Client: The target is the flagellar assembly factor FliW from Paenibacillus: MNVDSPVFLFDQGIPGFENLRQFIFLEIEGNIPMRLMKSLEDQHISLLVVSPFFIYPEYEWELSEPVKQELLIKTEADVEVWSIVTLPAEPSQATLNLLAPLVLNRNEKVGKQLILHDSTYSSRAPLIRA

The starting binder is a nanobody: EVQLVESGGGLVQAGGSLRLFCAASGFTVSDFYMAWLRQAPGKRREWVALISQEGNTRYADSVKDRFTISRDNAKNTVSLQMNSLKPEDTAIYFCARIGPLKNRLWGQGTQVTVSS

Predicted structure:
């Protein structure tokens, strides 16, 4: 199926790449819900992301009203959450960042990286759980 | 109004089978991760099985190869096929919508009792 990937606007960029605002999320074939988050503004910047709920179904936090307003979130069906994956040389040691989720409005095509300041979630949670 | 209603629980002998059903209203099940959890007497609630929006499934080790989660998008339902049941599977089973936000939407649960 030839479907163009929608462009998501990160109006504040993301930490470390504040000047990159336009991203696409490309599907990766496999048994785990993963995407390649690619910058349209710098072809060298691609981030691997995973659905945190597939790995950690207990993952839960509150989205503040200011963030809901910023992202134009009206219902829970608007919301997608991704966690950035870090792949070290040893793939069994891969981690995902549960402390700083990427939050998207799938309908309005906007996104933001949050930091869960009051949580105990790890920025380097194991992707492969023991 | 959003709602989940579980059914299909009951009393069954060890080695037997049951199929649980979860009917959703007020939202589309394929837009969310859906899960089954269970709570045995005196124990914490534990996840059992989940299914992603794309249909990927994952199971707790204790039920792997015995339980199968599935989704019927036309009926807006999620089900849990439970085979080779053990007394240790005795619990209240809850269907849940796993959300990106703090959303513990689940029903009242359905009792499964496995006799030896």
């Amino acid at each position: 199926m030839n479907v163009d990937s929608p462009v998501f606007l990160f109006d504040q960029g993301i930490p470390g790449f504040e000047n990159l605002r336009q991203f696409i999320f490309l599907e990766i074939e496999g048994n785990i819900p993963m995407r390649l988050m690619k910058s349209l503004e710098d072809q060298h910047i691609s981030l691997l992301v995973v659905s945190p709920f597939f790995i950690y179904p207990e993952y839960e936090w509150e989205l503040s009203e200011p963030v809901k307003q910023e992202l134009l979130i009206k219902t829970e069906a608007d919301v997608e959450v991704w966690s950035i994956v870090t792949l070290p040389a040893e793939p069994s040691q891969a981690t995902l960042n549960l402390l700083a989720p990427l939050v998207l409005n799938r309908n309005e095509k906007v996104g933001k990286q949050l930091i869960l300041h009051d949580s105990t979630y790890s920025s380097r949670a194991p992707l492969i759980r023991a | 109004e959003v709602q989940l209603v579980e059914s299909g629980g009951g009393l069954v002998q060890a080695g037997g089978s049951l199929r649980l059903f979860c009917a959703a209203s007020g939202f589309t099940v394929s837009d969310f991760y859906m899960a089954w959890l269970r709570q045995a007497p005196g124990k914490r609630r534990e996840w059992v099985a989940l299914i992603s929006q794309e249909g990927n499934t994952r199971y707790a080790d204790s039920v792997k190869d015995r339980f199968t989660i599935s989704r019927d998008n036309a009926k807006n339902t999620v089900s849990l096929q439970m085979n080779s049941l053990k007394p240790e599977d005795t619990a209240i089973y809850f269907c849940a919508r796993i959300g990106p936000l703090k959303n513990r939407l689940w029903g009242q649960g359905t009792q499964v009792t496995v006799s030896s």

Where do they meet?

Consultant: All structures and outcomes here are computed, and none comes from an assay. Numbering is sequential along each chain, with no antibody scheme. The target offers a hydrophobic patch around helical Phe53 and Phe54, loop residues Pro57, Trp61 and Leu63, and strand residues Val79 and Val81, with acidic Glu60 and Glu76 nearby. The nanobody reaches it with all three CDR loops and framework Trp47.

Client: Weaker or stronger: the binder with P100W?

Consultant: Stronger, by prediction. In CDR3, Pro100 touches the target's Phe53 and Val81. Tryptophan keeps these, reaches Trp61, Leu63, Glu76 and Val79, and forms a backbone hydrogen bond with Trp61. Its broad ring probably fills hydrophobic space that proline leaves open. This becomes the best design so far.

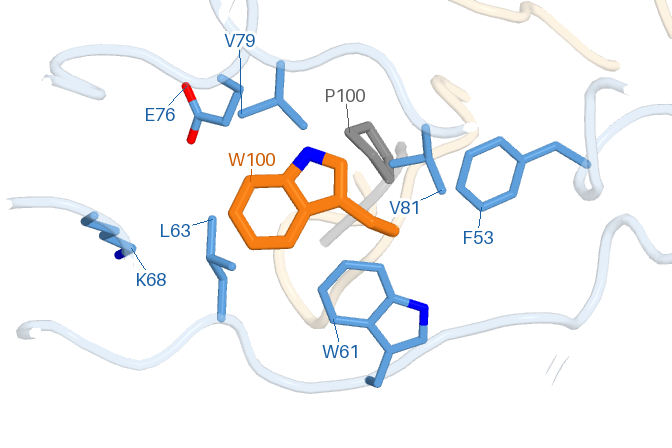
P100W, with the old side chain gray, the new one orange, and target residues including Phe53, Trp61 and Leu63 blue. Only one of the repeated predictions is pictured each time, with dashes for its possible hydrogen bonds; the discussion ignores those that don't recur across predictions.

Client: Consider adding G99T and L101R. Do they raise, lower, or preserve binding?

Consultant: They raise predicted binding, and both carry forward. In CDR3, Leu101 only brushes the target's Glu60 and Trp61, whereas arginine forms a salt bridge with Glu76, despite nearby Lys68. Position 99 makes little contact either way. The bridge may help, but the substitutions arrive together, so neither can take the credit.

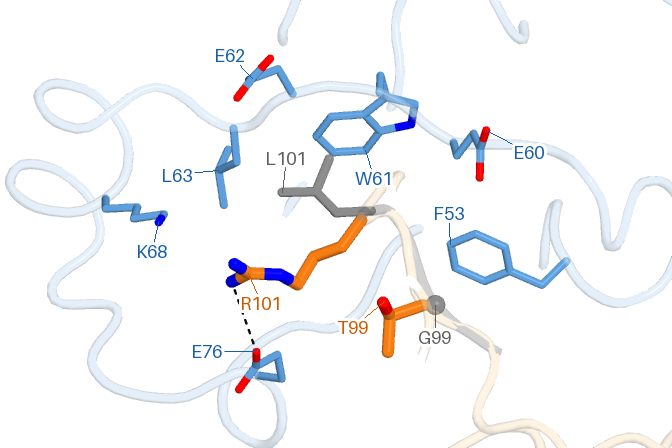
G99T and L101R, with the target's Phe53, Lys68 and Glu76.

Client: Would D31S with F32H disrupt binding?

Consultant: Yes, severely in the prediction. In CDR1, Asp31 rests against the target's Ala77, and Phe32 against Glu76 and Ala77. Neither replacement holds a steady contact. Losing the grip on this helix plausibly explains the drop, though each substitution's share is unclear.

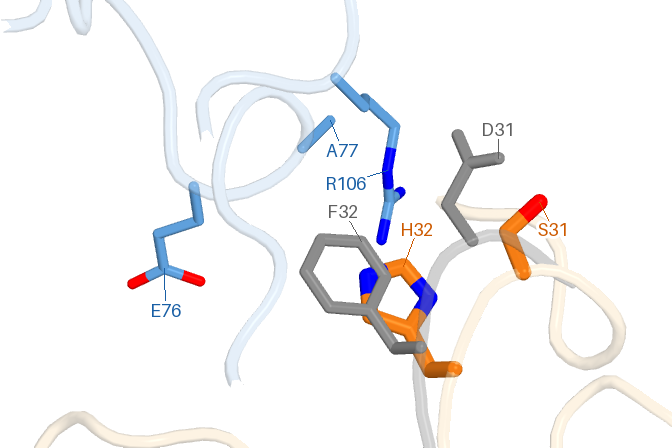
D31S and F32H, with the target's Glu76, Ala77 and Arg106.

Client: Weaker or stronger with I98S?

Consultant: Much weaker, as modelled. Ile98 in CDR3 lies against the target's Phe53, while serine only grazes Phe53 and Pro57. A small polar group is probably a poor substitute for branched hydrocarbon beside an aromatic ring.

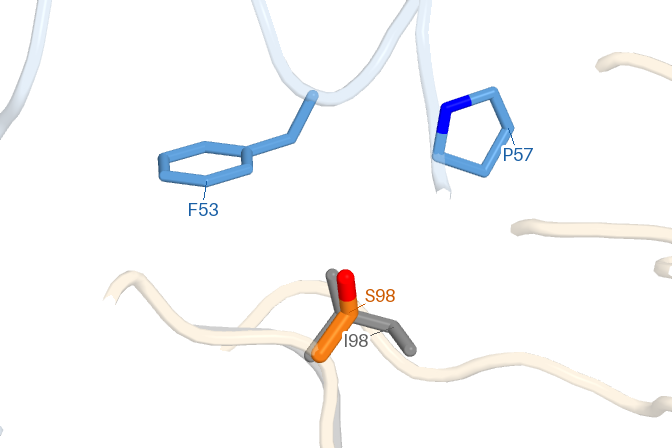
I98S, with the target's Phe53 and Pro57.

Client: Consider R58A with W100H. What happens to binding?

Consultant: Predicted binding falls sharply. Arg58 in CDR2 hydrogen-bonds to the backbone of the target's Phe54 and Ile55; alanine merely touches Phe54. His100 keeps the backbone bond to Trp61 but trades contact with Glu76 for Glu62. Either the missing hydrogen bonds or the smaller, more polar ring could be responsible.

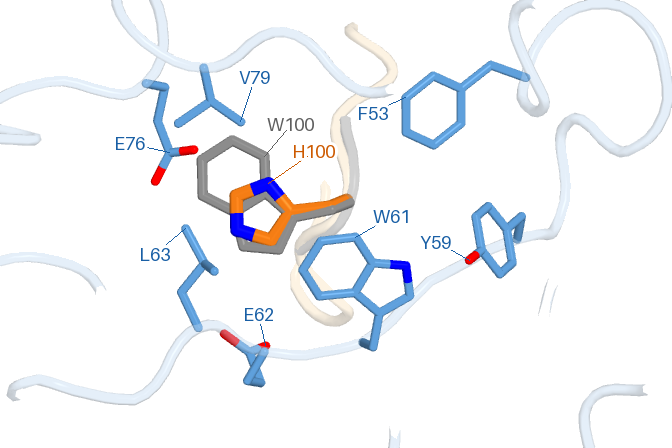
W100H, with the target's Trp61, Glu62, Leu63 and Glu76.

Client: Would T99S disrupt binding?

Consultant: No, predicted binding looks undisturbed. Thr99 skims the target's Phe53 and Tyr59, while serine hydrogen-bonds to Glu76. The new bond brings no clear gain, perhaps because it competes with water. Threonine stays.

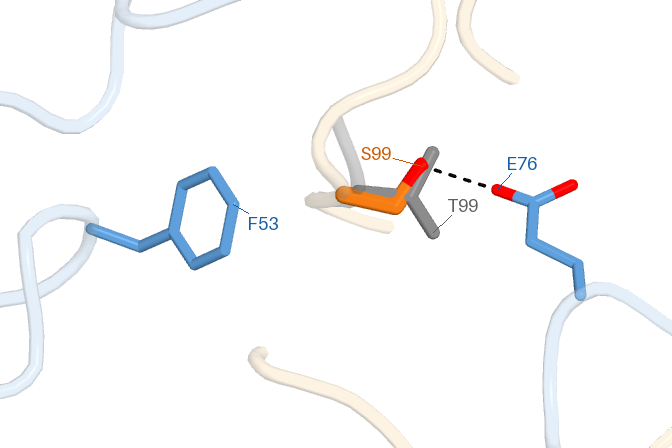
T99S, with the target's Phe53 and Glu76.

Client: And T99Y, weaker or stronger?

Consultant: Weaker, in the prediction. Unlike threonine, tyrosine settles against the target's Glu76, but the binder's Trp100 and Arg101 lose their packing there. The bulky ring seems to crowd its neighbors, which would explain why small residues fare better.

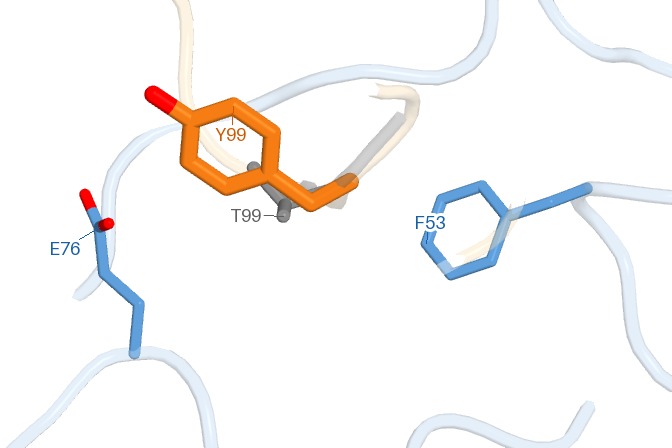
T99Y, with the target's Phe53 and Glu76.

Client: Consider I98S together with R101Y. Is binding raised, lowered, or preserved?

Consultant: Greatly lowered, as computed. Tyr101 exchanges arginine's salt bridge for packing against the target's Leu63, Glu76 and Val79, and Ser98 still touches Phe53. Since I98S alone causes a large drop, tyrosine need not be at fault, but it offers no rescue.

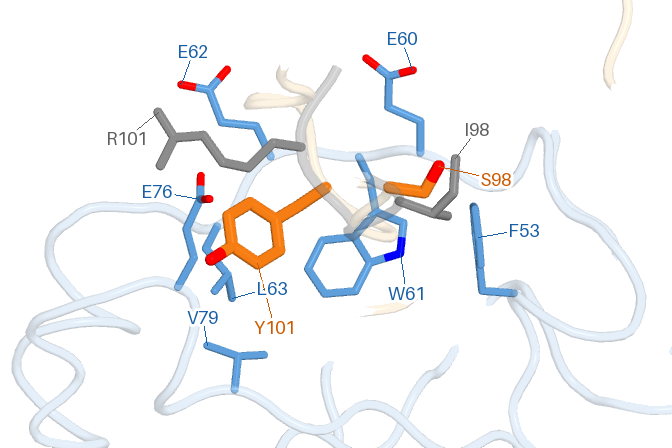
I98S and R101Y, with the target's Phe53, Leu63, Glu76 and Val79.

Client: Would F32E disrupt binding?

Consultant: Yes, a large loss is predicted. The binder's Phe32 covers the target's Glu76 and Ala77, and glutamate finds no lasting contact. It removes the ring and brings negative charge toward an acidic residue, and both may matter.

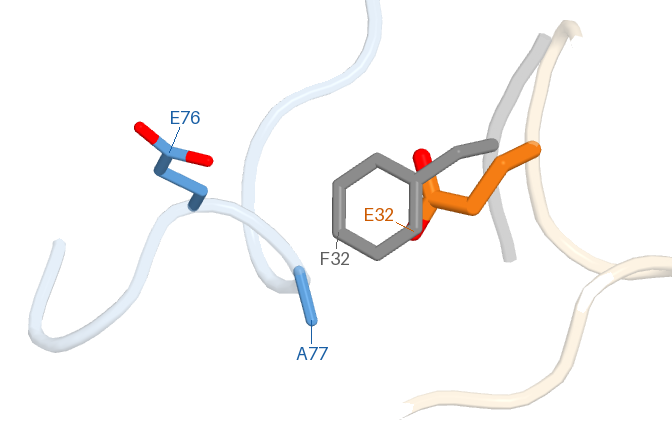
F32E, with the target's Glu76 and Ala77.

Client: Weaker or stronger: the mutant with Y33F and R104I?

Consultant: Far weaker, by prediction. In CDR1, Phe33 keeps tyrosine's packing on the target's Ser51, Phe53 and Phe54 but loses the hydrogen bond to Ser51. In CDR3, isoleucine gives up Arg104's salt bridge to Glu60 and its hydrogen bonds to the Pro57 and Tyr59 backbone. That looks the greater loss, though this pair cannot establish it.

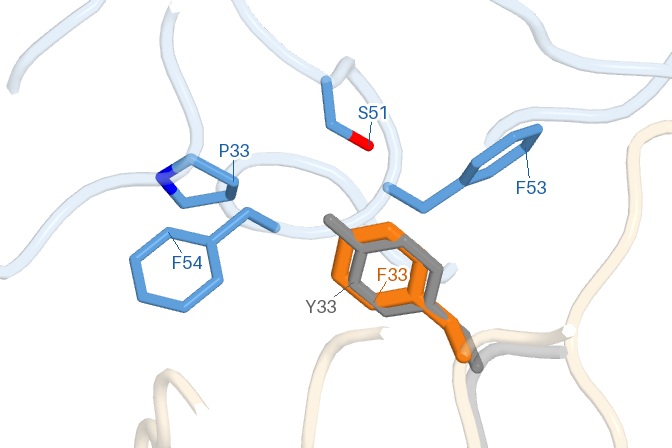
Y33F, with the target's Ser51, Phe53 and Phe54.

Client: Consider L50Q with T99Y. Where does binding go?

Consultant: Steeply down, in the model. Leu50 in CDR2 nestles against the target's Phe54 and Pro57; glutamine instead hydrogen-bonds to the backbone of Phe53 and Phe54. Tyr99 again meets Glu76. The drop exceeds that of T99Y alone, suggesting that polar bonds do not repay leucine's hydrophobic packing.

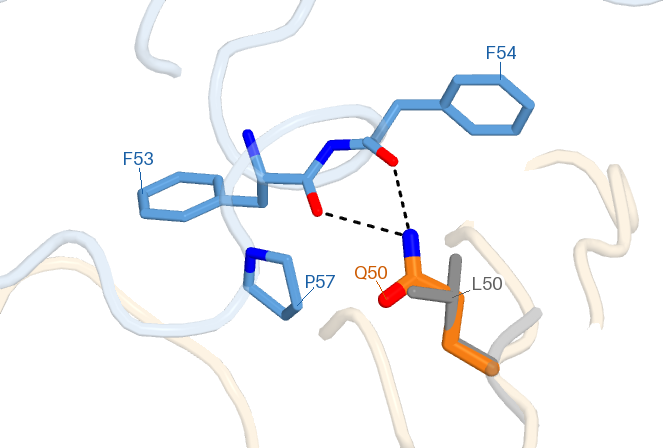
L50Q, with the target's Phe53, Phe54 and Pro57.

Client: Would K102I with R104A disrupt binding?

Consultant: Yes, this mutant is predicted to be much worse, and its placement is too uncertain to describe new contacts. Beforehand, CDR3's Lys102 lies along the target's Glu60 and Trp61, and Arg104 bridges to Glu60. Removing both positive charges may unmoor CDR3 from this acidic loop.

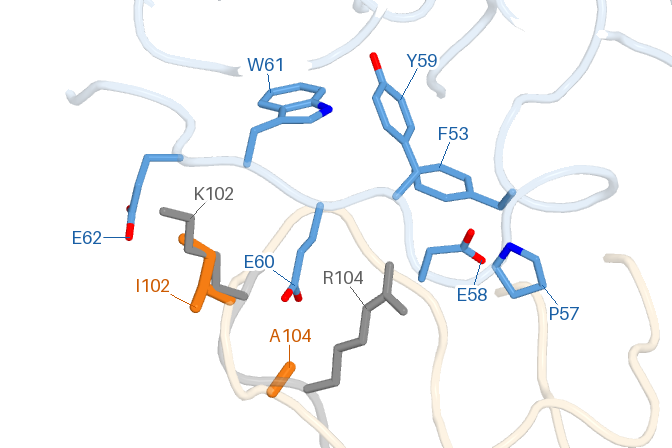
K102I and R104A, with the target's loop from Pro57 to Glu62.

Client: Weaker or stronger with R101Q?

Consultant: Neither, as predicted. Glutamine still leans on the target's Glu76, shedding both the salt bridge and the like-charge encounter with Lys68. Those effects may cancel, or the bridge may be worth little. Arg101 stays in the best design so far.

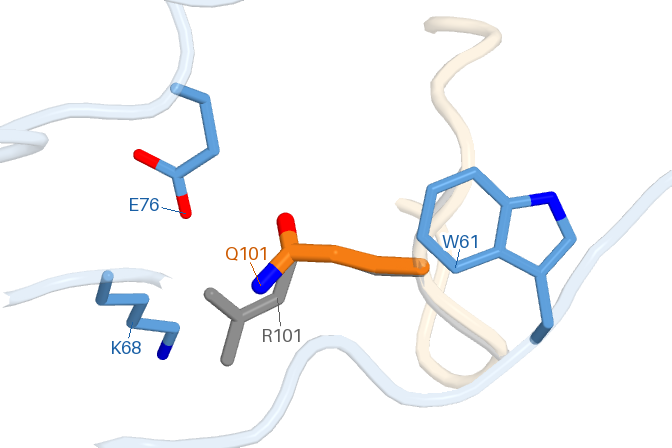
R101Q, with the target's Trp61, Lys68 and Glu76.

Client: Consider R104N by itself. Does it raise, lower, or preserve binding?

Consultant: It lowers predicted binding. Asparagine scarcely reaches the target's Glu60, and arginine's salt bridge and bonds to the Pro57 and Tyr59 backbone disappear. Polarity alone seems insufficient: arginine's length and charged tip probably matter, consistent with the mutants carrying isoleucine or alanine here.

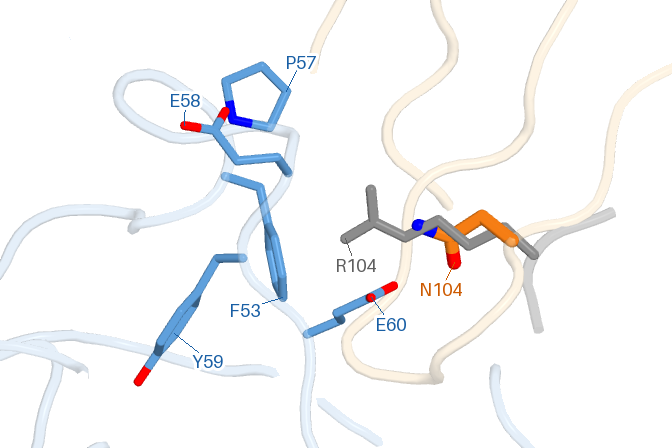
R104N, with the target's Pro57, Tyr59 and Glu60.

Client: Would Y33L with R101E disrupt binding?

Consultant: No, they enhance predicted binding, and both join the best design so far. Leu33 loses the target's Ser51 but keeps Phe53 and Phe54. The binder's Ser52 now touches Pro33 and Phe54, and its Asp31 gains a backbone hydrogen bond to Arg106. Glu101 still contacts Glu76, with like charges replacing the salt bridge, so its contacts do not explain the gain. A closer fit around the smaller leucine might, but neither substitution is isolated.

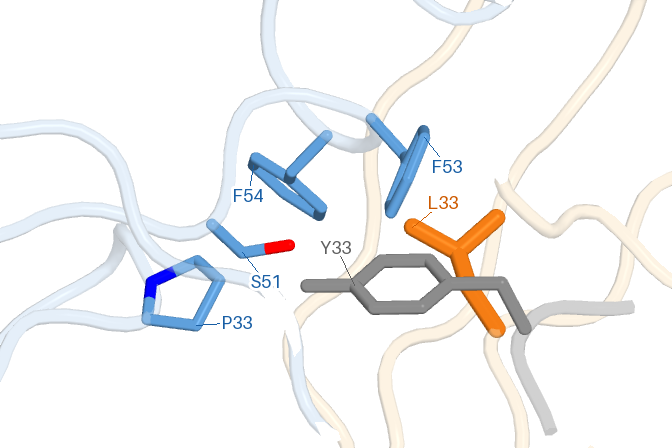
Y33L, with the target's Pro33, Ser51, Phe53 and Phe54.

Client: Weaker or stronger with T57R on that new background?

Consultant: Neither, by prediction. At this CDR2 position, threonine and arginine alike only graze the target's Phe54, so the added length and charge apparently find no partner. Threonine stays.

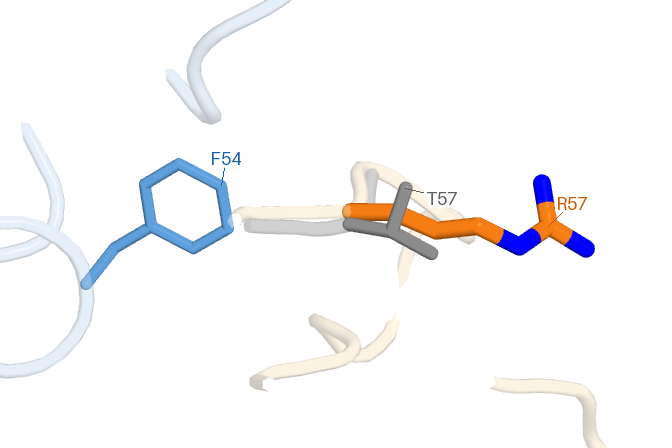
T57R, with the target's Phe54.

Client: Consider N56Q with R97P. What is the effect on binding?

Consultant: Predicted binding is preserved. In CDR2, Gln56 keeps asparagine's packing and its hydrogen bond to the target's Gly30 backbone, while another shifts from Asn31 to Ile32. In CDR3, proline loses Arg97's salt bridge with Glu76. The binder's Lys102 gains bonds to the backbone of the target's Pro57 and Tyr59, which may compensate. Neither substitution is kept.

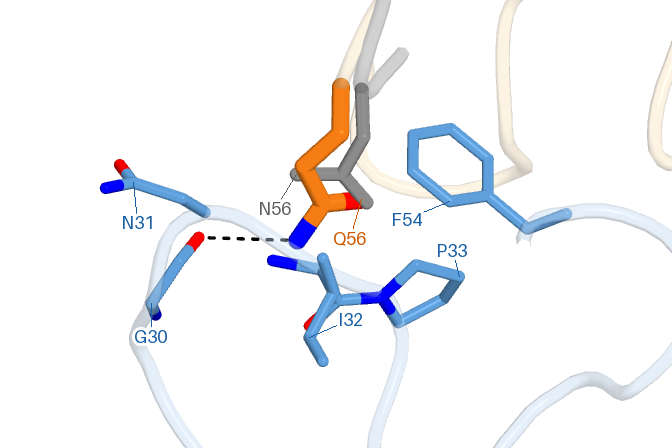
N56Q, with the target's Gly30, Asn31, Ile32, Pro33 and Phe54.

Client: Would F32Y with W100P disrupt binding?

Consultant: Yes, the predicted loss is large. Tyr32 replaces phenylalanine's packing on the target's Glu76 and Ala77 with a hydrogen bond to the Ala77 backbone. Pro100 keeps the backbone bond to Trp61 and touches Val81, but loses Leu63 and Glu76. This fits tryptophan's earlier advantage over proline, though tyrosine may contribute to the drop.

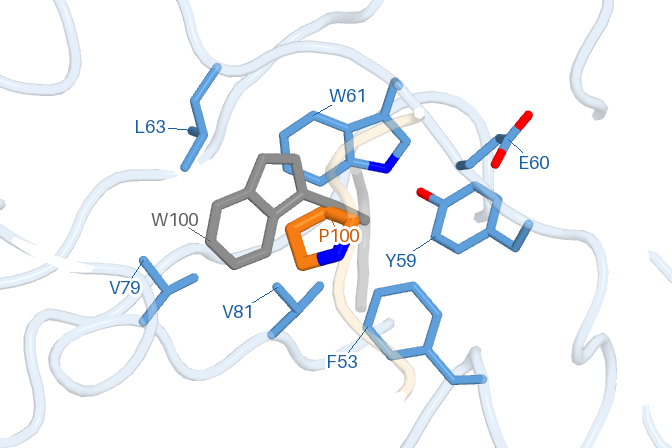
W100P, with the target's Phe53, Trp61, Leu63, Val79 and Val81.

Client: Which design comes out best overall?

Consultant: The one carrying Y33L, G99T, P100W and L101E relative to the start. It is predicted to bind far better than the starting nanobody, with a confidently modelled interface.

Its sequence is: EVQLVESGGGLVQAGGSLRLFCAASGFTVSDFLMAWLRQAPGKRREWVALISQEGNTRYADSVKDRFTISRDNAKNTVSLQMNSLKPEDTAIYFCARITWEKNRLWGQGTQVTVSS

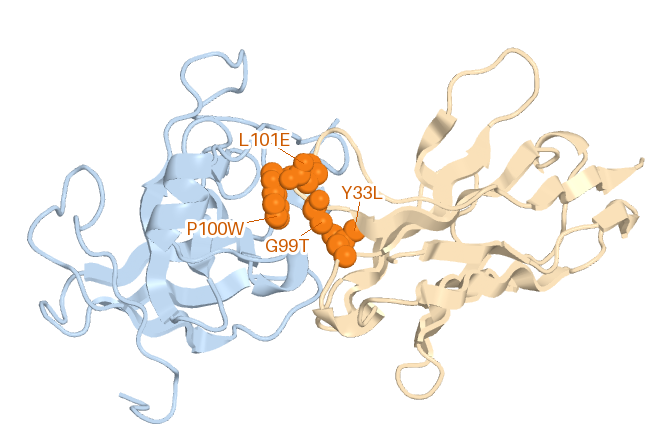
The final complex, with the target pale blue, the binder pale orange, and side chains that differ from the start as orange spheres.

Client: So what does this target want from a binder?

Consultant: The predictions favor a hydrophobic core. On the binder, that means tryptophan at 100 reaching the target's Trp61, Leu63 and Val79, isoleucine at 98 against Phe53, and phenylalanine at 32 over Glu76 and Ala77. Leucines at 33 and 50 suit the surface around Phe54, though that evidence comes from paired substitutions.

Around the core, they favor the binder's Arg104, whose long side chain reaches the backbone of the target's Pro57 and Tyr59. Arg58 and Lys102 are worth keeping, although neither is changed alone. Position 99 does best with a small side chain, while 57 and 101 allow some variety.

They disfavor small polar residues at 98, acid at 32, bulk at 99 and shorter, uncharged side chains at 104. Above all, avoid trading hydrophobic packing for a hydrogen bond, and do not assume that an extra polar link to the target's Glu76 will improve predicted binding.